The starting design is a nanobody against the antitoxin VbhA domain-containing protein of an unclassified Bosea. It sits on a mostly helical surface, using all three binding loops (CDRs) and some framework. Nothing here has been assayed: the structures and all effects on binding are a model's predictions.

Target: MDAMPFSSLSDPIEIARAQAALDQAWSEIERLGVTFHGAPEGERARAAQIVAGLMSQSVSDEELVRRVVTRFIDLRG

Starting binder: QVQLVESGGGLVQVGGSLRLSCVVSGSISDNYVAGWYRQAPGKRREMVADIMASGSTFYAGSVKGRFTISRDNAKKTSYLQMNNVKPEDTGVYYCRLIKNSGYWGQGTQVTVSS

Predicted complex (target, then binder):
């Protein structure tokens, strides 16, 4: 079984929201052309953990995407 | 090395308009996030607007509908058009650039007078 990127979430609606945010944020991250330190699937899993950590915050779907992109870069180093 | 230089700050009357510019110097490709943040005295620096490499724009709720972020990649410049300004828009405005790491400008003061 592959890793379950949103195992900390139990609500199917919130899982779908998290997955949509990850898909959008990952597309933006890929456009940046950053050098990944590990395999792309591991870096995507790291982005998913950032999404999961933000799901408890009361922010819009739009702001969630923005925060995932910016934190992904901030936490690379 | 990458440097960011803001310009366009100053005094503006309530209800007026102001345009901030951020010129990126140095060798860098156009695939970066450009953003504007602001800090009022005694407050944390807060996001105002971001424009992604895709062109997607994001705004703080307090400025949505009044401010517009844009970019001109040929000029290596991002812009923040501030319309219908309010006293709460007063602060130091910083441009930001995100790619492999984050870069900040030195800041430009915007003061909204009544």
């Amino acid at each position: 079984m592959d890793a379950m990127p949103f195992s900390s979430l139990s609500d199917p609606i919130e899982i779908a929201r998290a997955q949509a945010a990850l898909d959008q944020a990952w597309s933006e991250i890929e456009r940046l052309g950053v050098t990944f330190h590990g395999a792309p699937e591991g870096e995507r899993a790291r982005a998913a953990q950032i999404v999961a950590g933000l799901m408890s915050q009361s922010v819009s779907d739009e702001e969630l995407v923005r925060r995932v992109v910016t934190r992904f870069i901030d936490l690379r180093g | 090395q990458v440097q960011l230089v803001e310009s366009g700050g100053g005094l503006v009357q309530v209800g007026g308009s102001l345009r901030l510019s951020c010129v990126v110097s140095g060798s860098i490709s156009d695939n970066y996030v450009a953003g504007w943040y602001r800090q009022a005295p005694g407050k944390r620096r807060e996001m105002v607007a971001d424009i992604m490499a895709s062109g997607s724009t994001f705004y703080a709720g307090s400025v949505k509908g009044r401010f517009t972020i844009s970019r001109d990649n040929a000029k290596k410049t991002s812009y923040l058009q501030m319309n219908n300004v309010k006293p709460e828009d007063t602060g130091v405005y910083y441009c930001r650039l995100i790619k492999n790491s984050g870069y900040w400008g030195q800041g430009t003061q915007v003061t909204v007078s009544s």

Numbering is sequential along each chain, and residues are the binder's unless marked as the target's. CDR1 rests on target Leu32, CDR2 spans target Glu28 and Arg66, and CDR3 reaches target Thr70, Ile73 and Asp74. Each variant is made from the parent, the best design so far.

Q: Ser54 in CDR2 hydrogen-bonds to target Glu28 and lies against target Arg31. Does arginine in its place weaken the interaction?

A: Yes, predicted binding weakens greatly. No reliable pose emerges; in this parent, a long cation may fit poorly beside target Arg31.

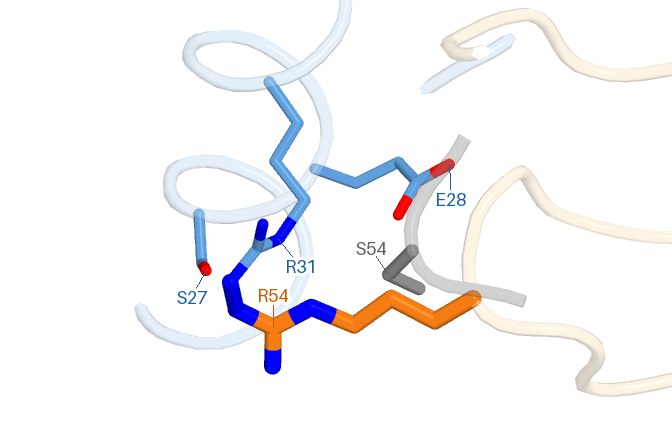
Arginine (orange) in place of Ser54 (gray), with target Ser27, Glu28 and Arg31 (blue). In every panel, a dashed line is a polar contact in that particular model; the description keeps to bonds found in a majority of the models.

Q: Tyr32 and Ala53 graze target Leu32, Phe58 covers target Glu62, Val65 and Arg66, and Arg96 salt-bridges target Asp74. With asparagine, leucine, tyrosine and isoleucine in their respective places, which way would binding move?

A: Sharply downward, most likely. The pose is uncertain. Isoleucine cannot keep the salt bridge, but no single substitution can be blamed.

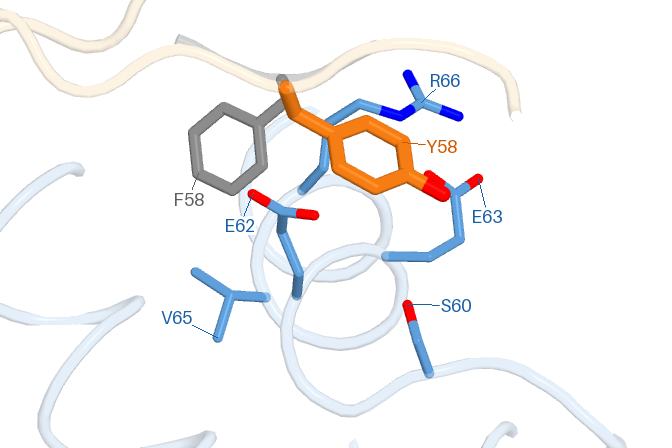
Tyrosine in place of Phe58, overlaid on the parent's pose near target Glu62, Val65 and Arg66.

Q: Asn31 in CDR1 hydrogen-bonds to the backbone of target Arg31 and Leu32. Would a variant with tyrosine there beat the parent?

A: Most likely, yes, and it becomes the parent. Tyr31 makes no steady contact, so the benefit seems indirect: the pose shifts, and Tyr32 meets target Val34, Ile73 and the backbone of target Thr35.

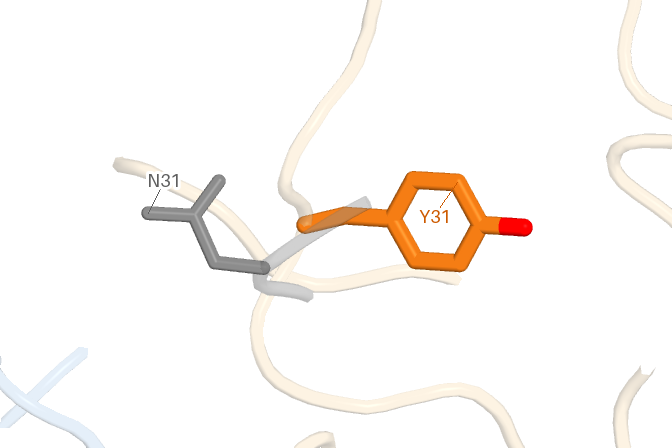
Tyrosine in place of Asn31, with the old binder overlaid on the new pose.

Q: Ser56 in CDR2 hydrogen-bonds to target Glu28. Does proline in its place weaken the interaction?

A: Yes, predicted binding weakens. Proline rests against the glutamate but has no hydroxyl to donate a bond, the probable cost.

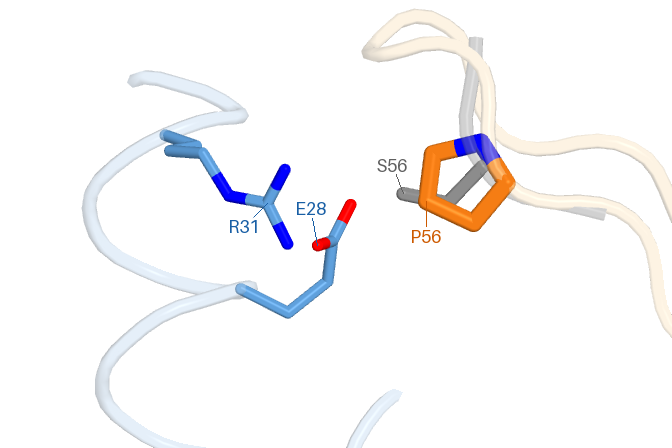
Proline in place of Ser56, with target Glu28 and Arg31.

Q: Ile98 in CDR3 contacts target Thr70, Ile73 and Asp74. If the parent acquires leucine there, where would binding go?

A: Downward, most likely. Leucine keeps the first two contacts, but the binder shifts and Tyr32 loses its recent gains, which may explain the drop.

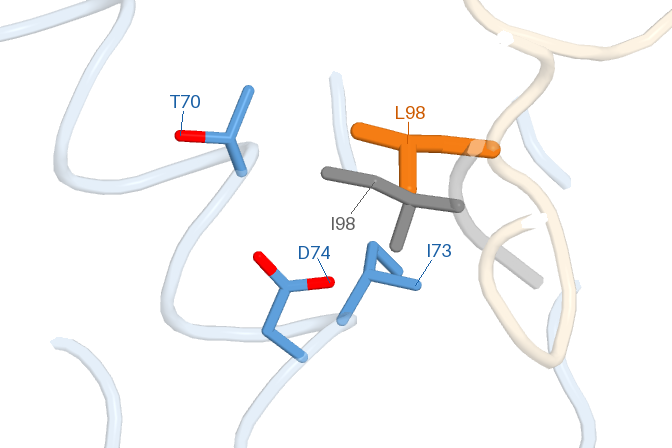
Leucine in place of Ile98, with target Thr70, Ile73 and Asp74.

Q: Would glycine in place of Ser56, a hydrogen-bond partner of target Glu28, beat the parent?

A: Probably not; it would fall far short. Glycine makes no steady contact. Like proline, it suggests that the serine hydroxyl matters in this pose.

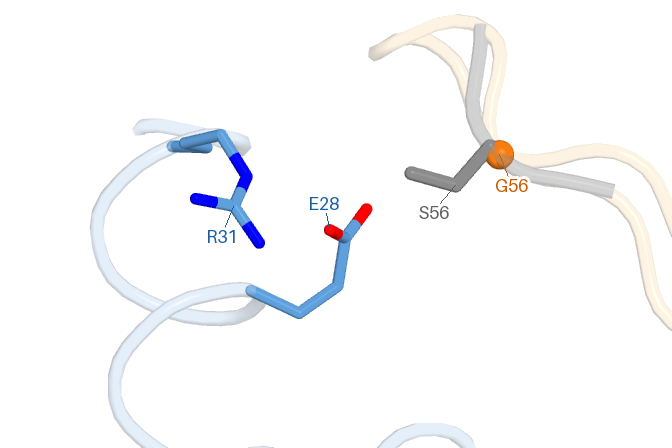
Glycine in place of Ser56, with target Glu28 and Arg31.

Q: Does tryptophan in place of Ser54, which contacts target Glu28 and Arg31, weaken the interaction?

A: Yes, the predicted loss is large. The binder finds no convincing placement, perhaps because the bulky ring crowds this site.

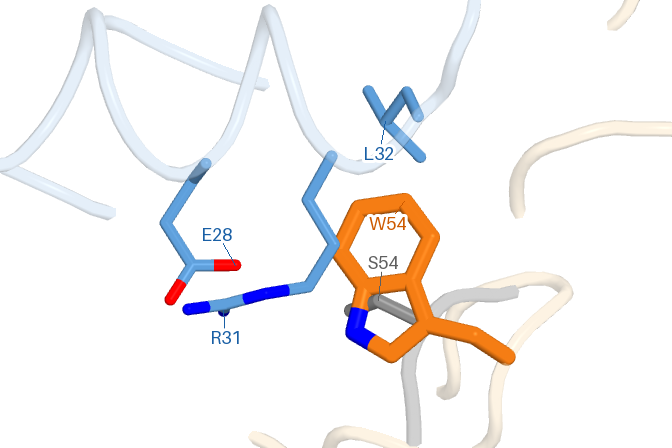
Tryptophan in place of Ser54, with target Glu28, Arg31 and Leu32.

Q: Phe58 in CDR2 lies against target Glu62 and Arg66. Which way would tryptophan there move binding?

A: Probably nowhere, so the parent stays. Tryptophan also reaches target Glu28 and hydrogen-bonds to the backbone of target Glu62, without evident benefit.

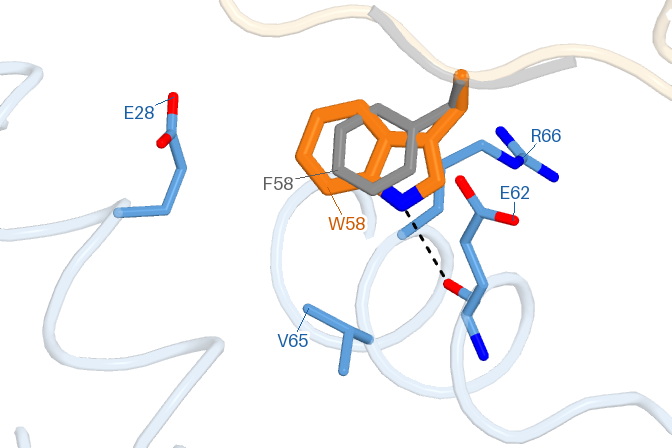
Tryptophan in place of Phe58, with target Glu28, Glu62 and Arg66.

Q: Gly102 in CDR3 only brushes target Asp74. Would a variant with serine there outbind the parent?

A: Most likely, yes, and serine is carried forward. It hydrogen-bonds to that aspartate, and a small donor beside a carboxylate plausibly explains the gain.

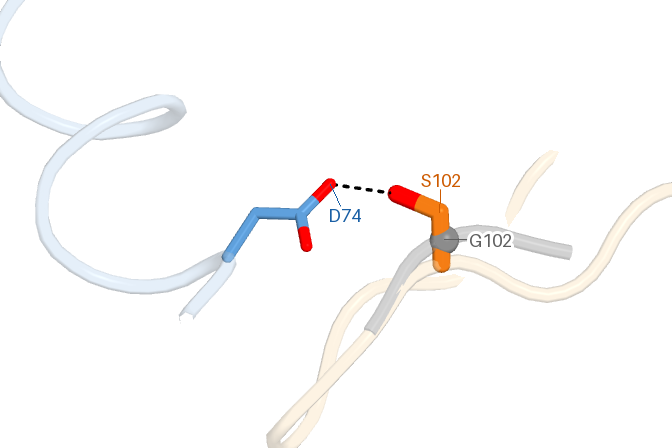
Serine in place of Gly102, with target Asp74.

Q: Ser29 has no steady contact, Thr57 grazes target Glu62, Phe58 meets target Glu62 and Arg66, and Ile98 meets target Thr70, Ile73 and Asp74. Do aspartate, leucine, valine and leucine, respectively, weaken the interaction?

A: No, it is predicted to tighten, and all four enter the parent. The pose shifts: Leu98 reaches target Val69, Met52 meets target Arg66, and the Ala53 backbone bonds to target Glu28, while Tyr32 loses contacts. Leu98 alone was unfavorable, so context apparently matters.

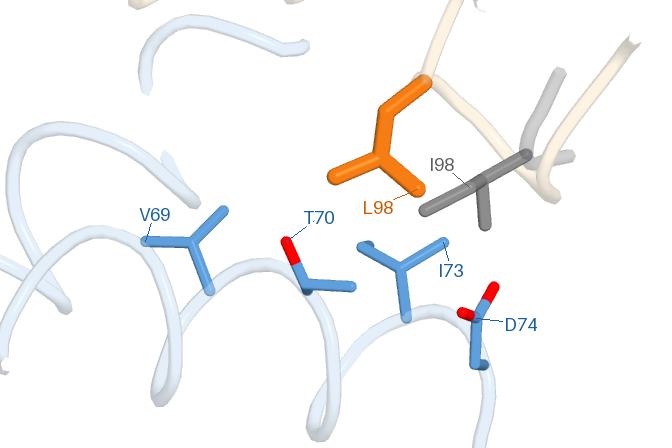
Leucine in place of Ile98, with target Val69, Thr70, Ile73 and Asp74.

Q: Ala53 and Ser54 bond to target Glu28, Arg96 sits near target Arg66, and Ser102 bonds to target Asp74. With glycine, arginine, lysine and alanine, respectively, where would binding go?

A: Downward, most likely. Arg54 salt-bridges target Glu62, but Ala102 loses the aspartate bond and Gly53 loses contact with target Arg31. Either loss could contribute.

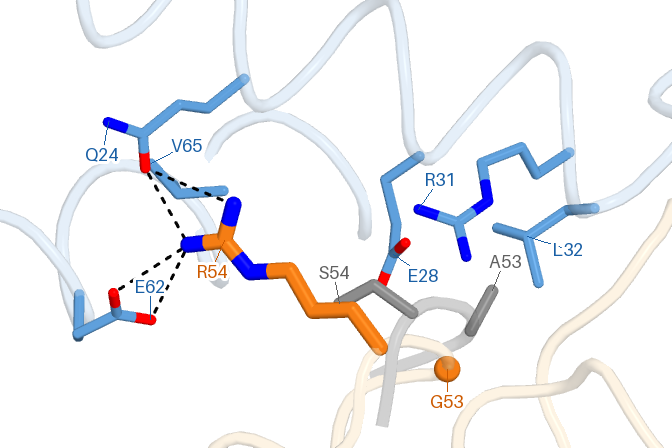
Arginine and glycine in place of Ser54 and Ala53, with target Gln24, Glu28, Arg31 and Glu62.

Q: Tyr31 and Val33 graze target Leu32, Ser54 bonds to target Glu28, and Ser101 brushes target Ile73 and Asp74. Would a variant with isoleucine, serine, methionine and tyrosine, respectively, beat the parent?

A: Probably not; it would trail badly. Met54 lets go of the target, the pose shifts, and Tyr37, Met47 and Asp50 lose contacts with target Arg66, suggesting that two anchors are disturbed.

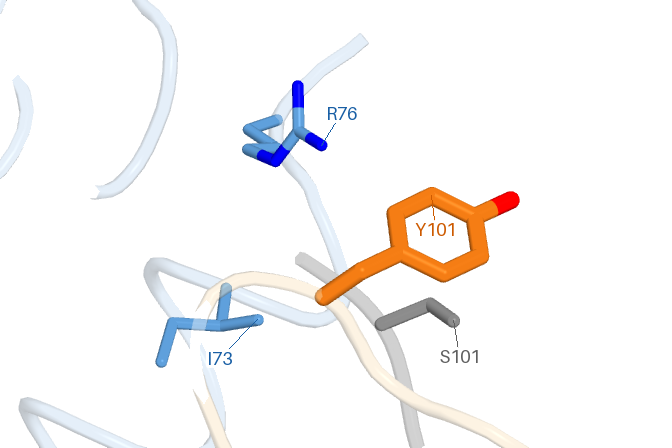
Tyrosine in place of Ser101, with target Ile73 and Arg76.

Q: In the current parent, Ser54 holds target Glu28 through both side chain and backbone. Does arginine alone in its place weaken the interaction?

A: No, predicted binding is essentially unaffected, and serine stays. Arginine keeps the backbone bond and adds a bond to target Ser27, perhaps offsetting repulsion from target Arg31. This pose seems to accommodate what the starting one could not.

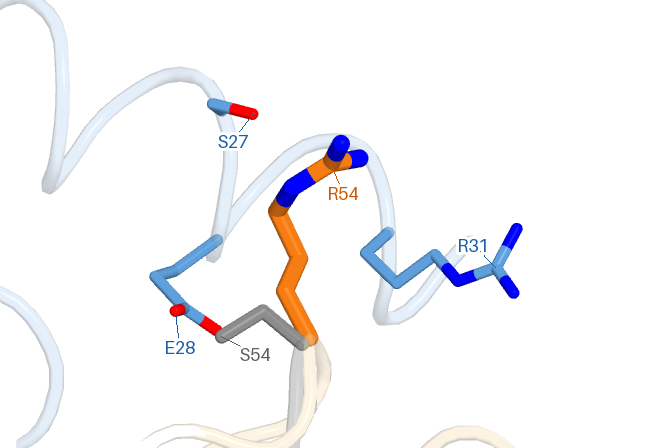
Arginine in place of Ser54, with target Ser27, Glu28 and Arg31.

Q: Tyr31 lightly touches target Arg31 and Leu32. With phenylalanine there, which way would binding move?

A: It probably stays flat, and tyrosine is kept. Phenylalanine leans on target Leu32, and the hydroxyl appears dispensable.

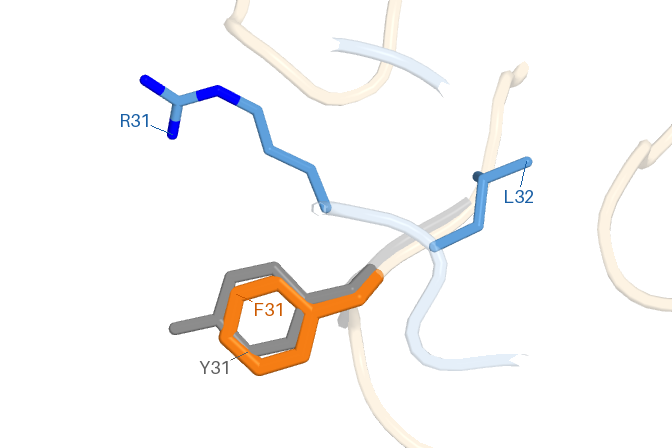
Phenylalanine in place of Tyr31, with target Arg31 and Leu32.

Q: Asp50 in CDR2 salt-bridges target Arg66. Would tyrosine in its place beat the parent?

A: Probably not; it would fall far behind. The binder shifts, with Tyr50 reaching target Thr70 and Leu75, while Tyr37 and Met47 release target Arg66. The charge pair likely holds that cluster together.

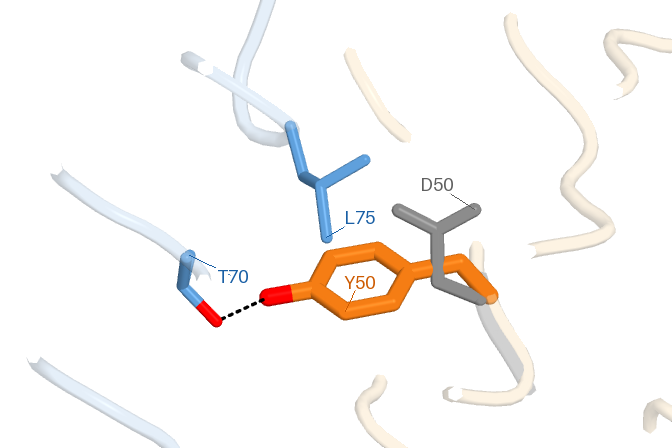
Tyrosine in place of Asp50, with the old binder overlaid on the new pose near target Thr70 and Leu75.

Q: Val58 contacts target Glu62 and Arg66. Does restoring phenylalanine weaken the interaction?

A: Yes, modelled binding weakens. The ring touches the same residues, but Ala53 and Ser54 lose their backbone bonds to target Glu28. The smaller valine may let CDR2 sit closer.

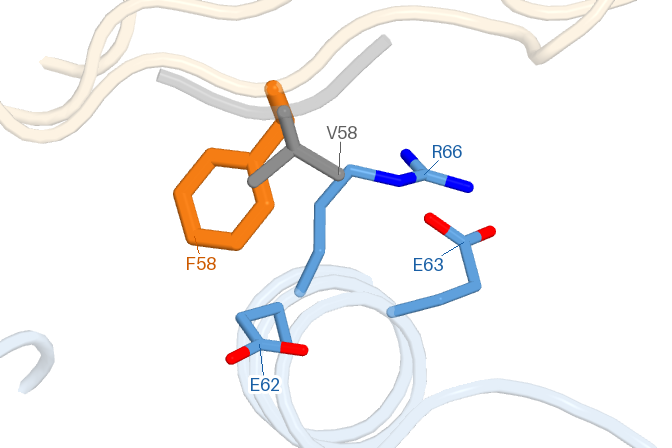
Phenylalanine in place of Val58, with target Glu62, Glu63 and Arg66.

Q: With tryptophan in place of Tyr31, which skims target Arg31 and Leu32, where would binding go?

A: Steeply downward, most likely. No dependable pose is found. Tyrosine's sparse contacts do not explain this, though the double ring may be too large.

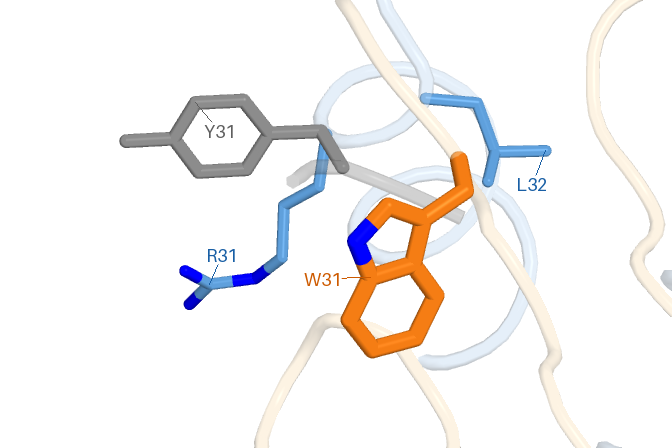
Tryptophan in place of Tyr31, overlaid on the parent's pose near target Arg31 and Leu32.

Q: Ser54 bonds to target Glu28, Ser56 now just grazes it, Arg96 neighbors target Arg66, and Leu98 covers target Val69, Thr70 and Ile73. Would histidine, tyrosine, isoleucine and glycine, respectively, beat the parent?

A: Probably not; they would fall far short. The pose is unresolved. Added bulk in CDR2 and lost hydrophobic packing in CDR3 are both plausible causes.

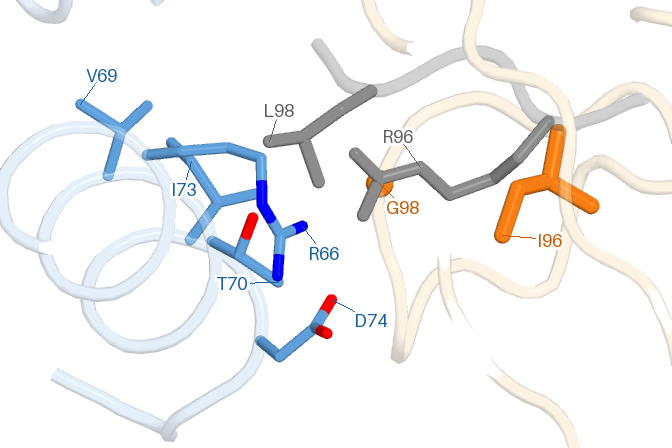
Glycine and isoleucine in place of Leu98 and Arg96, overlaid on the parent's pose near target Arg66, Val69, Thr70 and Ile73.

Q: Tyr32 and Val33 brush target Leu32, Arg96 lies near target Arg66, and Asn100 grazes target Val34 and Ile73. Do valine, threonine, glutamine and serine, respectively, weaken the interaction?

A: Yes, a large loss is predicted. Gln96 hydrogen-bonds to target Arg66, but Tyr37 and Met47 lose that arginine, which may outweigh the relief of like charges.

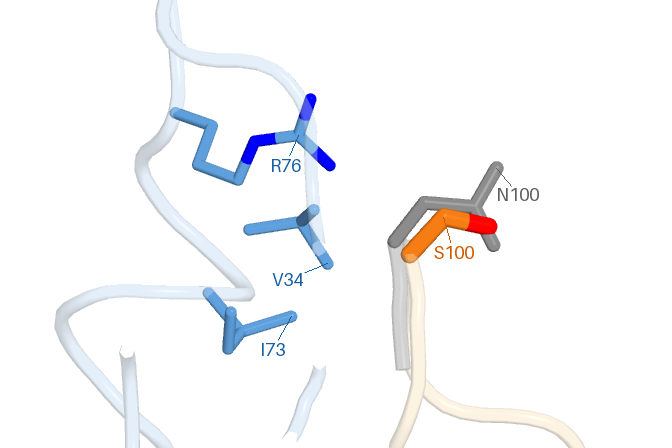
Serine in place of Asn100, with target Val34, Ile73 and Arg76.

The best design carries Asp29, Tyr31, Leu57, Val58, Leu98 and Ser102. It is predicted to bind far better than the start, through a confidently modelled interface.

Final binder: QVQLVESGGGLVQVGGSLRLSCVVSGSIDDYYVAGWYRQAPGKRREMVADIMASGSLVYAGSVKGRFTISRDNAKKTSYLQMNNVKPEDTGVYYCRLLKNSSYWGQGTQVTVSS

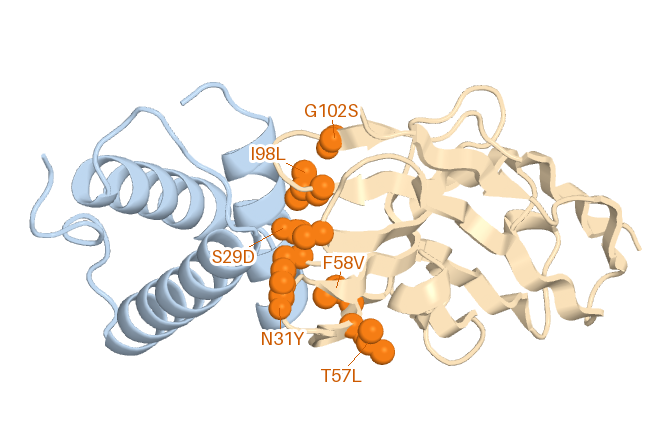
The final complex, with the target pale blue, the binder pale orange and the changed side chains as orange spheres.

The predictions favor a binder that surrounds target Arg66, with an acid at position 50, a hydrogen bond from Tyr37, and packing from Met47, Met52 and a compact Val58. They favor backbone bonds from positions 53 and 54 to target Glu28, an aliphatic side chain at 98 against target Val69, Thr70 and Ile73, and a small hydrogen-bond donor at 102 for target Asp74. Lys99 adds a bond to the backbone of target Leu32, and tyrosine or phenylalanine suits position 31.

They disfavor tryptophan at 31 or 54, tyrosine at 50, and proline or glycine at 56. Arginine at 54 and leucine at 98 fare differently in different backgrounds, so a substitution deserves a fresh look whenever the pose shifts.